# Changing a nanobody against RPRD2

A tyrosine stands on one of the target's helices, where the starting nanobody meets it from both CDR1 and CDR3. The target is Regulation of nuclear pre-mRNA domain-containing protein 2 (RPRD2). All structures and outcomes here come from computation, not experiment.

Target sequence: HSAAGGSLESTLNRKLQNVTNTMDSIQGLSTWCIDNKKYHSVIVRHWIKCLRKSDASHRLNLLYLANDVIQNCKRKNAIVYRTAFAEVLPDAFHSNRAARRTDHASYSCFCGSSGKCGHG

Starting nanobody: QVQLQESGGGLVQPGGSLRLSCAASGRINGRDILSWFRQAPGKEREFVATAGWSDLFSFYADSVQGRFTVSRDNAKNTVYLQMNSLKPEDTAVYYCAIFQLRPKQGQEAYWGQGTQVTVSS

Predicted complex (target, then binder):
């Protein structure tokens, strides 16, 4: 890998940490991912790393991102993303502790930043 | 505004099976998350499974992995939860929820009324 790959990784990590739970933010980053499709393996690898370190609210943002990339990759000739995400998505909800005792961790992931899923 | 209607709950013996349905009144967007949750008496509502945007986004709580299967019927705008090898611990009210993302506001959630599943001898 070249130094240009390192610059991409720095930019990518910043973008993943900063994506918000709005359609505009998610679609903006999705477009960037598709524009950089030749680095799809690096992009998806950093996505799962960021997801594992994130709280439930931000994990959901990252899941919306993955979905938007996958939905748009057919139209933008970026089908490699479907395969790359398929390899990591089963692990996205896995944790060493959740495998044993923590059913509620999955609930928090789908409640969003406001926690409104419990108010309904 | 999306309305959700669950059906298919009931009383079943341990080891038995049930199939829950969740019908949405409006068209489901490709970005929408459809999930199943459950709540037993005196406990917090907990995640069960998601029928996400595609086959790649079908996820399960560890407690139901391998026993429950989520699926979708696109023609009927309906999501299913097939529950096999049911245990007394699965006794709960089961809820369907849809989560929708807005352009500038955050996520919104809509919930069904729930359907009772009781697993007992």
């Amino acid at each position: 890998h070249s130094a240009a790959g390192g610059s991409l990784e720095s930019t990518l990590n910043r973008k993943l940490q900063n994506v918000t739970n709005t359609m505009d933010s998610i679609q903006g980053l999705s477009t960037w991912c598709i524009d950089n499709k030749k680095y799809h393996s690096v992009i998806v690898r950093h996505w799962i790393k960021c997801l594992r370190k994130s709280d439930a609210s931000h994990r959901l943002n990252l899941l919306y991102l993955a979905n938007d990339v996958i939905q748009n990759c057919k139209r933008k000739n970026a089908i490699v993303y479907r395969t790359a995400f398929a390899e990591v998505l089963p692990d996205a909800f896995h944790s060493n502790r959740a495998a044993r005792r923590t059913d509620h961790a999955s609930y928090s992931c789908f409640c969003g930043s406001s926690g409104k899923c419990g108010h309904g | 505004q999306v309305q959700l209607q669950e059906s298919g709950g009931g009383l079943v013996q341990p080891g038995g099976s049930l199939r829950l349905s969740c019908a949405a009144s409006g068209r489901i967007n490709g970005r929408d998350i459809l999930s199943w949750f459950r709540q037993a008496p005196g406990k917090e509502r907990e995640f069960v499974a998601t029928a996400g945007w595609s086959d790649l986004f079908s996820f399960y709580a560890d407690s139901v992995q391998g026993r429950f299967t989520v699926s979708r019927d696109n023609a009927k705008n309906t999501v299913y939860l097939q529950m096999n090898s049911l245990k007394p611990e699965d006794t709960a009210v089961y809820y369907c929820a849809i989560f929708q993302l807005r352009p500038k506001q955050g996520q919104e959630a809509y919930w069904g009324q729930g359907t009772q599943v009781t697993v007992s001898s």

Residues are numbered sequentially along each chain, not by an antibody scheme. Each candidate changes the incumbent, the best nanobody so far. Changed residues are always the binder's, and their contact partners are the target's.

## Leucine in place of Gly106

Q: Does binding survive leucine in place of Gly106 intact?

A: No, it is predicted to weaken, so the incumbent stays. This CDR3 glycine only grazes target Asn21, and leucine leaves no reliable pose. The loop may need glycine's small size or flexibility.

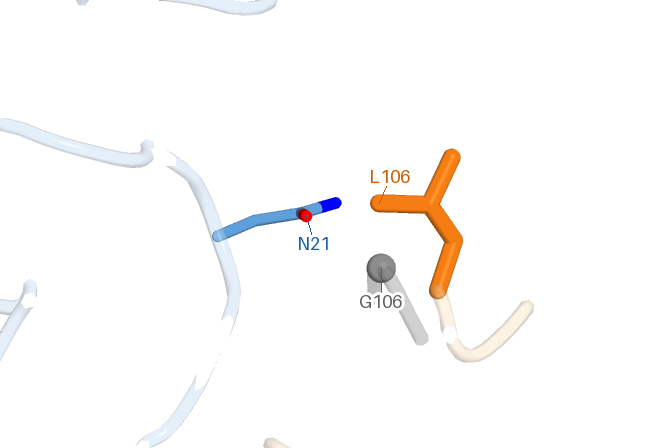
Leucine in place of Gly106 near Asn21, with the old side chain gray, the new one orange and target residues blue. Dashes in these pictures mark polar contacts in a single prediction; the discussion ignores those that don't recur across predictions.

## Tyrosine in place of Ile33, isoleucine in place of Leu101

Q: Tyrosine in place of Ile33 with isoleucine in place of Leu101: keep or toss?

A: Toss; predicted binding worsens greatly. Ile33 in CDR1 and Leu101 in CDR3 both lie against target Tyr64, and the candidate has no dependable pose. Added bulk or altered branching could spoil that fit.

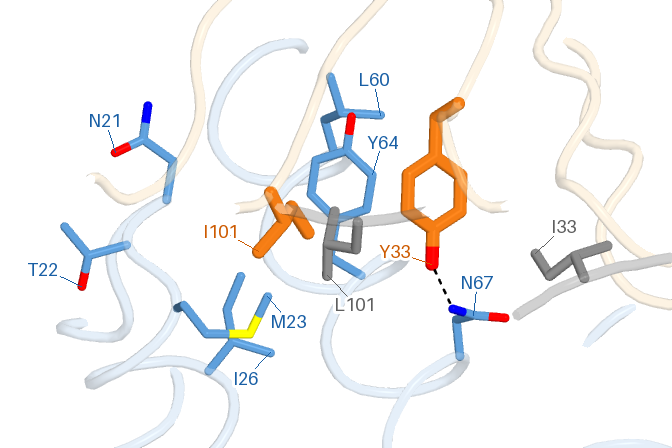
Tyrosine in place of Ile33 and isoleucine in place of Leu101, near target Met23 and Tyr64.

## Phenylalanine in place of Gly52, serine in place of Trp53

Q: True or false: phenylalanine in place of Gly52 with serine in place of Trp53 weakens binding.

A: False, it is predicted to strengthen, and both CDR2 changes carry forward. Glycine makes no lasting contact, whereas Phe52 rests on target Leu63 and Asn67. Ser53 replaces tryptophan's packing on Asn67 with hydrogen bonds to Asn67 and Gln71. Together they seem to match the helix's nonpolar and polar parts better.

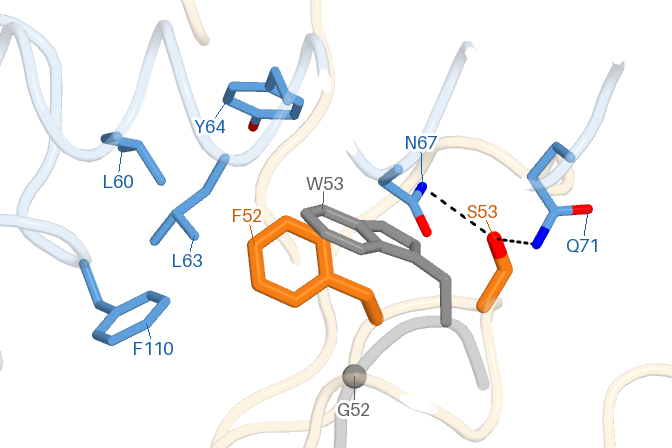
Phenylalanine in place of Gly52 and serine in place of Trp53, near target Leu63, Asn67 and Gln71.

## Glutamine in place of Asp55, valine in place of Phe99

Q: With glutamine in place of Asp55 and valine in place of Phe99, how does binding compare?

A: It is modelled as weaker, and the incumbent stays. Neutral glutamine loses CDR2's salt bridge to target Arg82. In CDR3, Phe99 lies against Phe110 and Cys111, while valine just brushes Tyr64. The pose moves, and either change could be responsible.

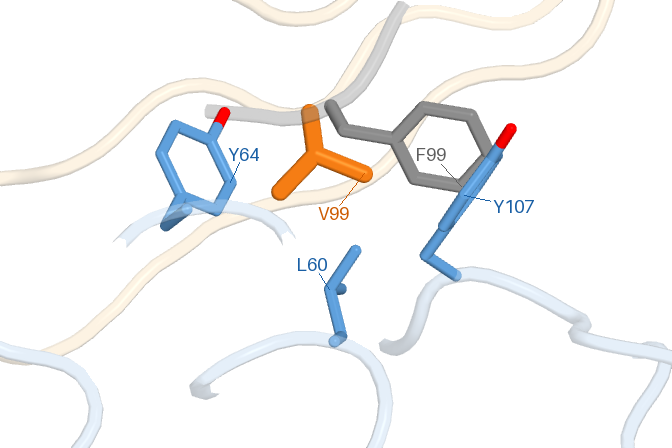
Valine in place of Phe99 near target Leu60, Tyr64 and Tyr107, with the old binder overlaid on the new pose.

## Tryptophan in place of Phe52, phenylalanine in place of Leu101

Q: Do tryptophan in place of Phe52 and phenylalanine in place of Leu101 help, or are they a liability?

A: They are a large predicted liability and are dropped. Phe52 sits against target Leu63 and Asn67, and Leu101 among Asn21, Thr22, Met23, Ile26 and Tyr64. With both enlarged, no credible pose emerges, perhaps through crowding.

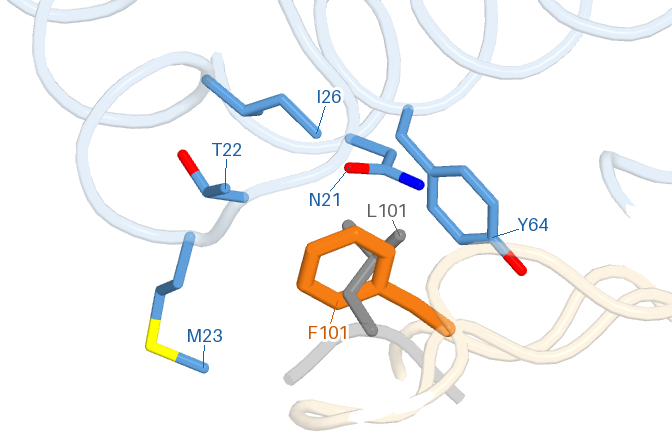
Phenylalanine in place of Leu101, near target Met23, Ile26 and Tyr64.

## Methionine in place of Arg31, asparagine in place of Ser35

Q: Does binding survive methionine in place of Arg31 and asparagine in place of Ser35 intact?

A: No, the model has it weakening, so neither CDR1 change stays. Methionine touches target Asp68 without arginine's salt bridge, and its backbone bonds to Asn67. Asn35 loses serine's faint contact with Phe110. The pose shifts, and the blame cannot be divided.

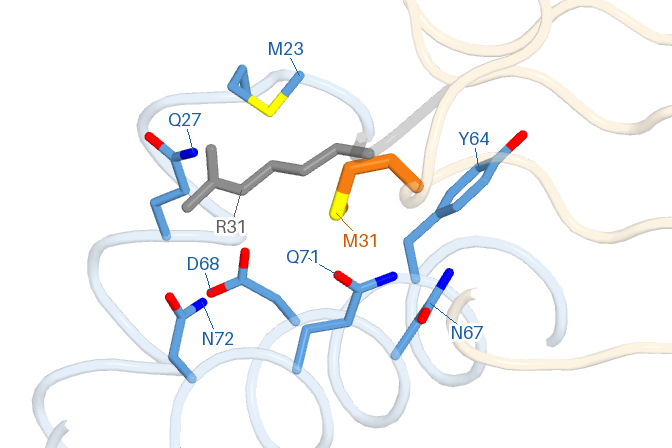
Methionine in place of Arg31, near target Gln27, Asn67 and Asp68.

## Valine in place of Asn29

Q: Valine in place of Asn29: keep or toss?

A: Either; predicted binding is about the same, and the incumbent stays. This CDR1 asparagine only skims target Met23 and valine finds no steady partner, so the position seems peripheral.

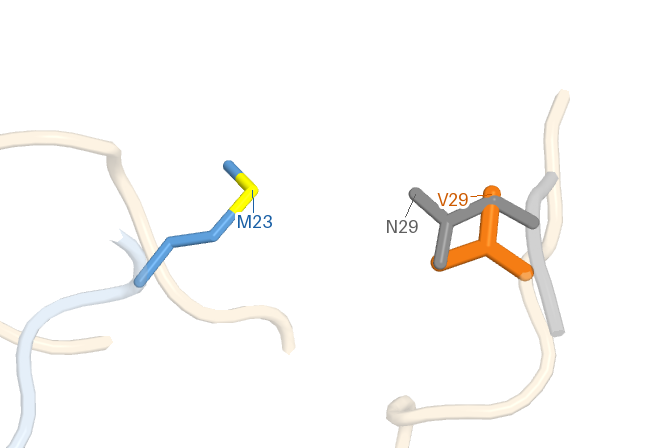
Valine in place of Asn29, near target Met23.

## Phenylalanine in place of Leu101

Q: True or false: phenylalanine in place of Leu101, on its own, weakens binding.

A: True, as computed, so leucine stays. The ring keeps target Met23, Ile26 and Tyr64 but loses Asn21 and Thr22, and the pose moves. Leucine's shape apparently fits better. The loss is smaller than when Trp52 comes too, suggesting that tryptophan adds harm.

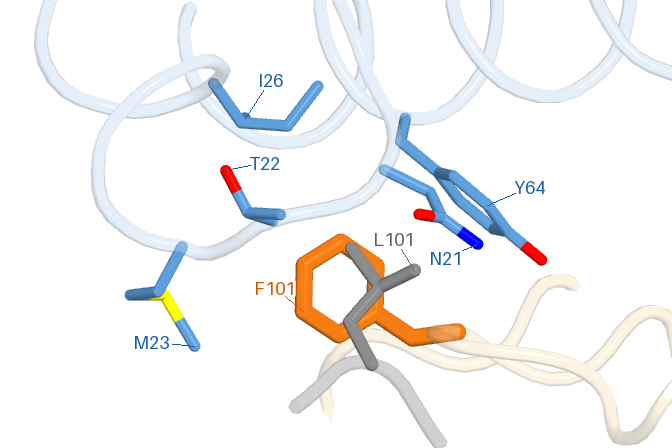
Phenylalanine in place of Leu101, near target Asn21, Thr22, Met23, Ile26 and Tyr64.

## Leucine in place of Thr50, methionine in place of Gly106

Q: With leucine in place of Thr50 and methionine in place of Gly106, how does binding compare?

A: It is expected to be weaker, and both are discarded. Position 50 in CDR2 trades target Phe110 for Phe93, and Met106 presses on Asn21. The binder settles differently, and its Arg31 and Ile33 lose packing, possibly outweighing the gains.

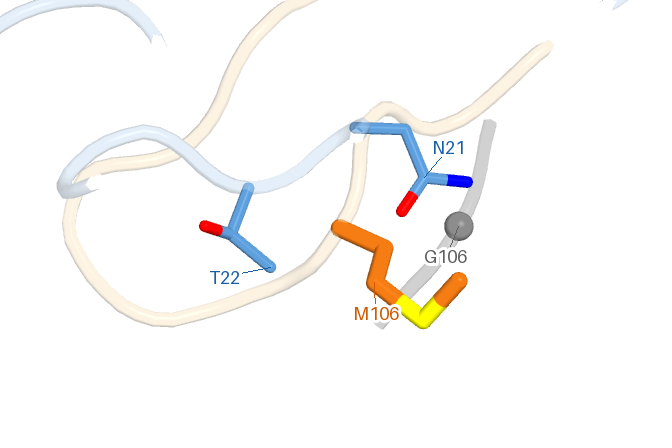
Methionine in place of Gly106, near target Asn21 and Thr22.

## Tyrosine in place of Phe99

Q: Does tyrosine in place of Phe99 improve binding, or is it a liability?

A: It is a predicted liability, so phenylalanine stays. The ring leaves target Phe110 and Cys111 for Leu60, and its backbone bonds to Tyr64. Binder Thr50 also loses Phe110. The hydroxyl may be awkward to accommodate, though the contacts do not settle this.

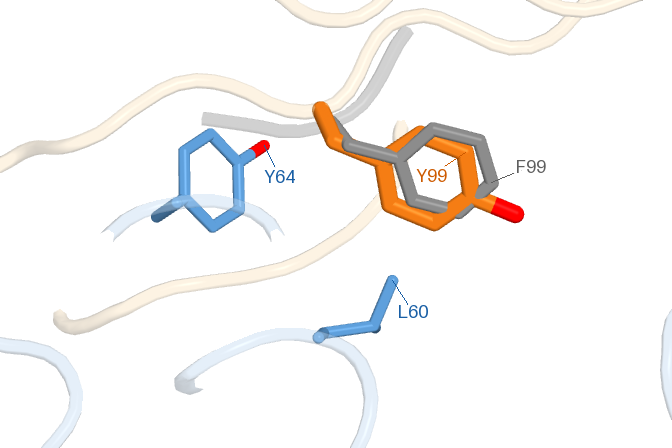
Tyrosine in place of Phe99 near target Leu60 and Tyr64, with the old binder overlaid on the new pose.

## Leucine in place of Gly106, with the current CDR2

Q: With Phe52 and Ser53 present, does binding survive leucine in place of Gly106 intact?

A: No, predicted binding weakens, and glycine remains. Leucine rests on target Asn21, which glycine only grazes, but the pose shifts and binder Arg31 and Ile33 lose packing. Bulk here seems to cost contacts elsewhere.

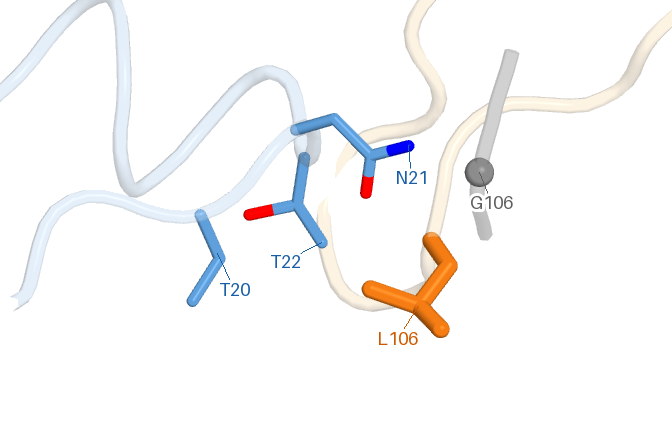
Leucine in place of Gly106, near target Thr20, Asn21 and Thr22.

## Lysine in place of Leu56

Q: Lysine in place of Leu56: keep or toss?

A: Toss; modelled binding worsens. This CDR2 leucine covers target Ile70, Arg82, Ala86 and Leu89, whereas lysine holds no stable contact and the pose moves. A positive charge probably suits neither the nonpolar patch nor its arginine.

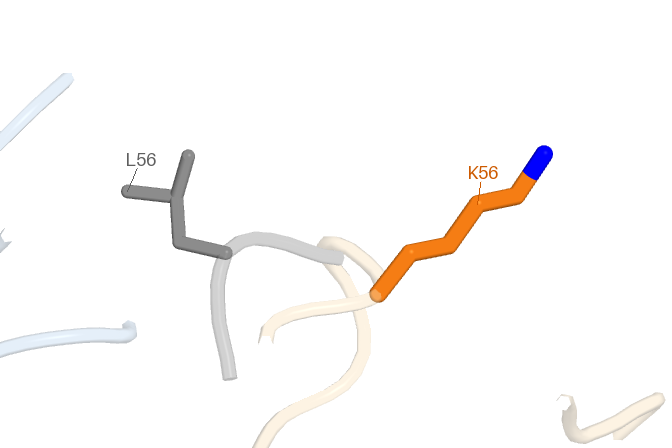
Lysine in place of Leu56, with the old binder overlaid on the new pose and no target residue close enough to draw.

## Aspartate in place of Ser54

Q: True or false: aspartate in place of Ser54 weakens binding.

A: False, predicted binding strengthens, giving a new incumbent. This CDR2 position keeps its backbone hydrogen bond to target Asn67, and now also packs against Ile70 and forms a salt bridge with Arg82. The complementary charge is the likely benefit.

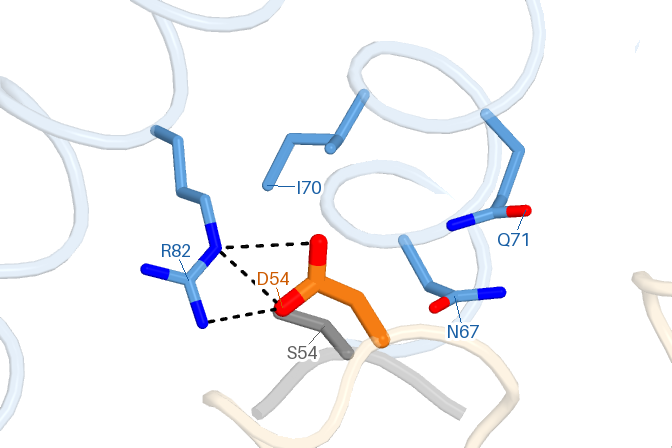
Aspartate in place of Ser54, near target Asn67, Ile70 and Arg82.

## Leucine in place of Ile33, serine in place of Gln107

Q: With leucine in place of Ile33 and serine in place of Gln107, how does binding compare?

A: It is computed to be tighter, and both carry forward. Position 33 moves from target Leu60 and Tyr64 to Leu63, Tyr64 and Asn67. Ser107 in CDR3 gives up glutamine's contacts with Gly112 and Ser113, still hydrogen-bonds to Tyr64, and pairs backbones with Asn21. The pose shifts, bringing binder Phe52 onto Ala66 and Ile70. The pair may seat the binder better along this helix.

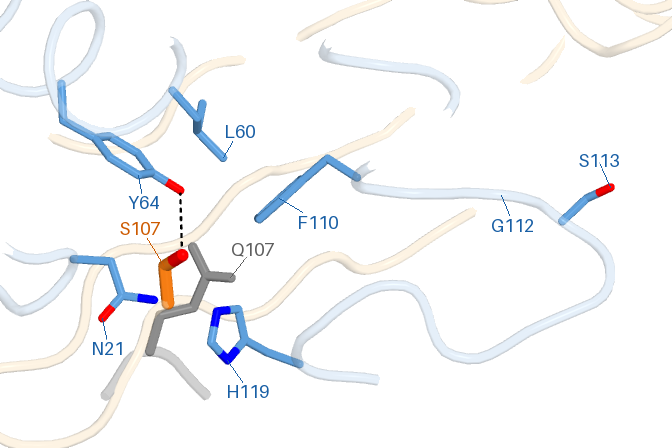
Leucine in place of Ile33 and serine in place of Gln107, with the view centred on the change at 107 near target Asn21, Tyr64 and Ser113.

## Histidine in place of Lys104

Q: Does histidine in place of Lys104 improve binding, or is it a liability?

A: It is a severe predicted liability, so lysine stays. This CDR3 lysine forms a salt bridge with target Asp24, and histidine leaves no trustworthy pose. Shorter and mostly uncharged, it probably cannot sustain that link.

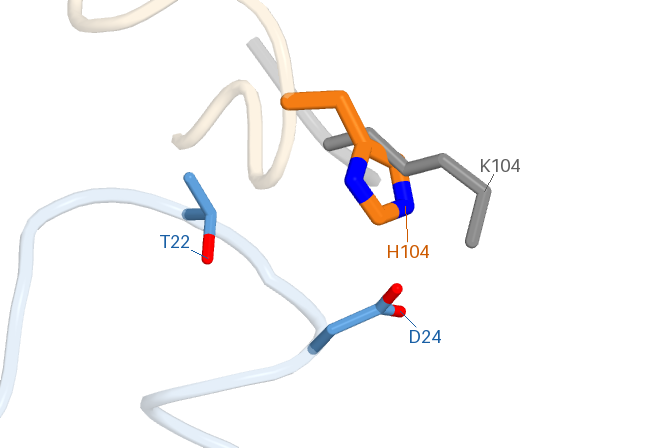
Histidine in place of Lys104 near target Thr22 and Asp24, with the variant overlaid on the earlier pose.

## Asparagine in place of Arg31

Q: Does binding survive asparagine in place of Arg31 intact?

A: Yes, and it is predicted to improve, making this the incumbent. Asparagine keeps the contact with target Met23 but forfeits the salt bridge to Asp68, while binder Phe37 gains Phe110. The contacts do not clearly explain the gain, but that bridge appears dispensable.

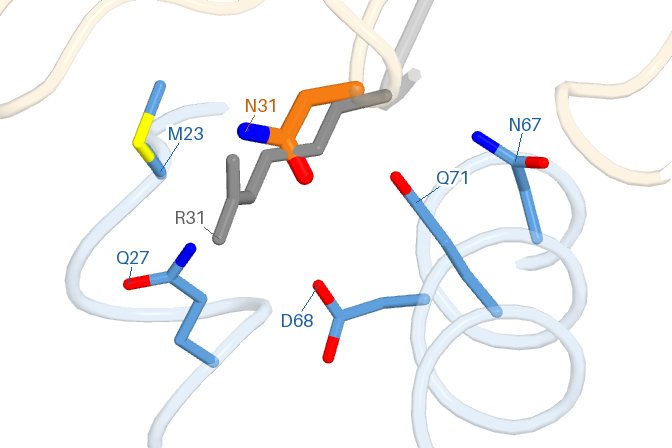
Asparagine in place of Arg31, near target Met23, Gln27 and Asp68.

## Aspartate in place of Phe99, arginine in place of Pro103

Q: Aspartate in place of Phe99 with arginine in place of Pro103: keep or toss?

A: Either; expected binding barely moves, and the incumbent stays. Asp99 loses target Phe110, retains Leu60 and Tyr64, and hydrogen-bonds to Ser108. Arg103 preserves proline's backbone bonds to Met23 and Asp24 and adds a salt bridge to Asp24. Binder Ser107 loses its hydrogen bond to Tyr64, so gains and losses may cancel.

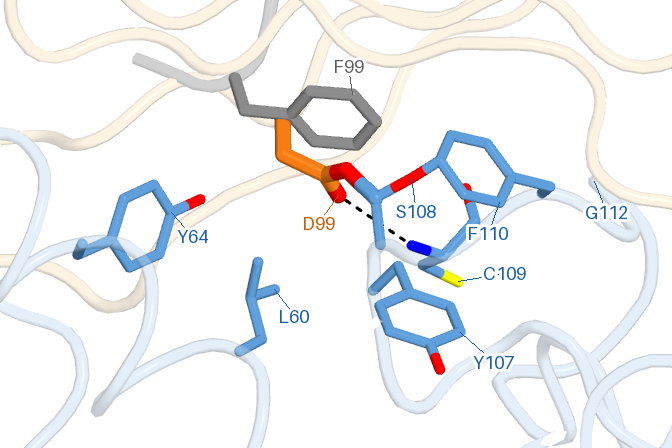
Aspartate in place of Phe99, near target Leu60, Tyr64, Ser108 and Phe110.

## Aspartate in place of Phe99

Q: True or false: aspartate in place of Phe99, on its own, weakens binding.

A: False; predicted binding hardly shifts, and the incumbent stays. Aspartate loses target Phe110 but keeps the packing on Leu60 and Tyr64 and the backbone bond to Tyr64. The ring seems unnecessary in this pose, and Arg103 apparently adds little to the preceding pair.

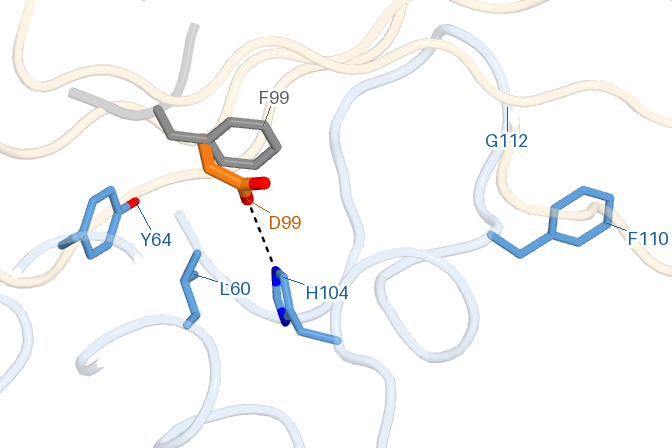
Aspartate in place of Phe99, near target Leu60, Tyr64 and Phe110.

## What this target wants from a binder

The best design carries Asn31, Leu33, Phe52, Ser53, Asp54 and Ser107. It is predicted to bind far better than the start, with a confidently modelled interface.

Final nanobody: QVQLQESGGGLVQPGGSLRLSCAASGRINGNDLLSWFRQAPGKEREFVATAFSDDLFSFYADSVQGRFTVSRDNAKNTVYLQMNSLKPEDTAVYYCAIFQLRPKQGSEAYWGQGTQVTVSS

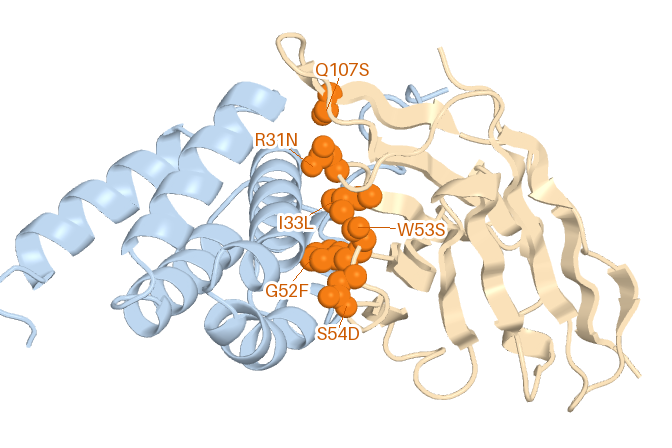
The final complex, with the target pale blue, the binder pale orange and side chains that differ from the start as orange spheres.

The predictions favor aromatic cover for the target's nonpolar helical surface: binder Phe52, Phe57 and Phe59 span Ile70, Leu89 and Phe93, while framework Phe37 and Phe47 meet Phe110. Beside them, they favor small polar residues, with Ser53 bonding to target Gln71 and Asp54 pairing with Arg82.

Around target Tyr64, the favored binder has leucines at 33 and 101 and serine at 107, though Leu33 and Ser107 are only tested together. CDR3 holds target Met23 and Asp24 through its backbone at 102 and 103, and Asp24 through the charge of Lys104. At binder position 31, asparagine does better than arginine.

The predictions argue against bulk at binder position 106, phenylalanine at 101, lysine at 56, histidine at 104 and, at least in the earlier pose, tyrosine at 99. An added contact or salt bridge does not by itself guarantee better predicted binding.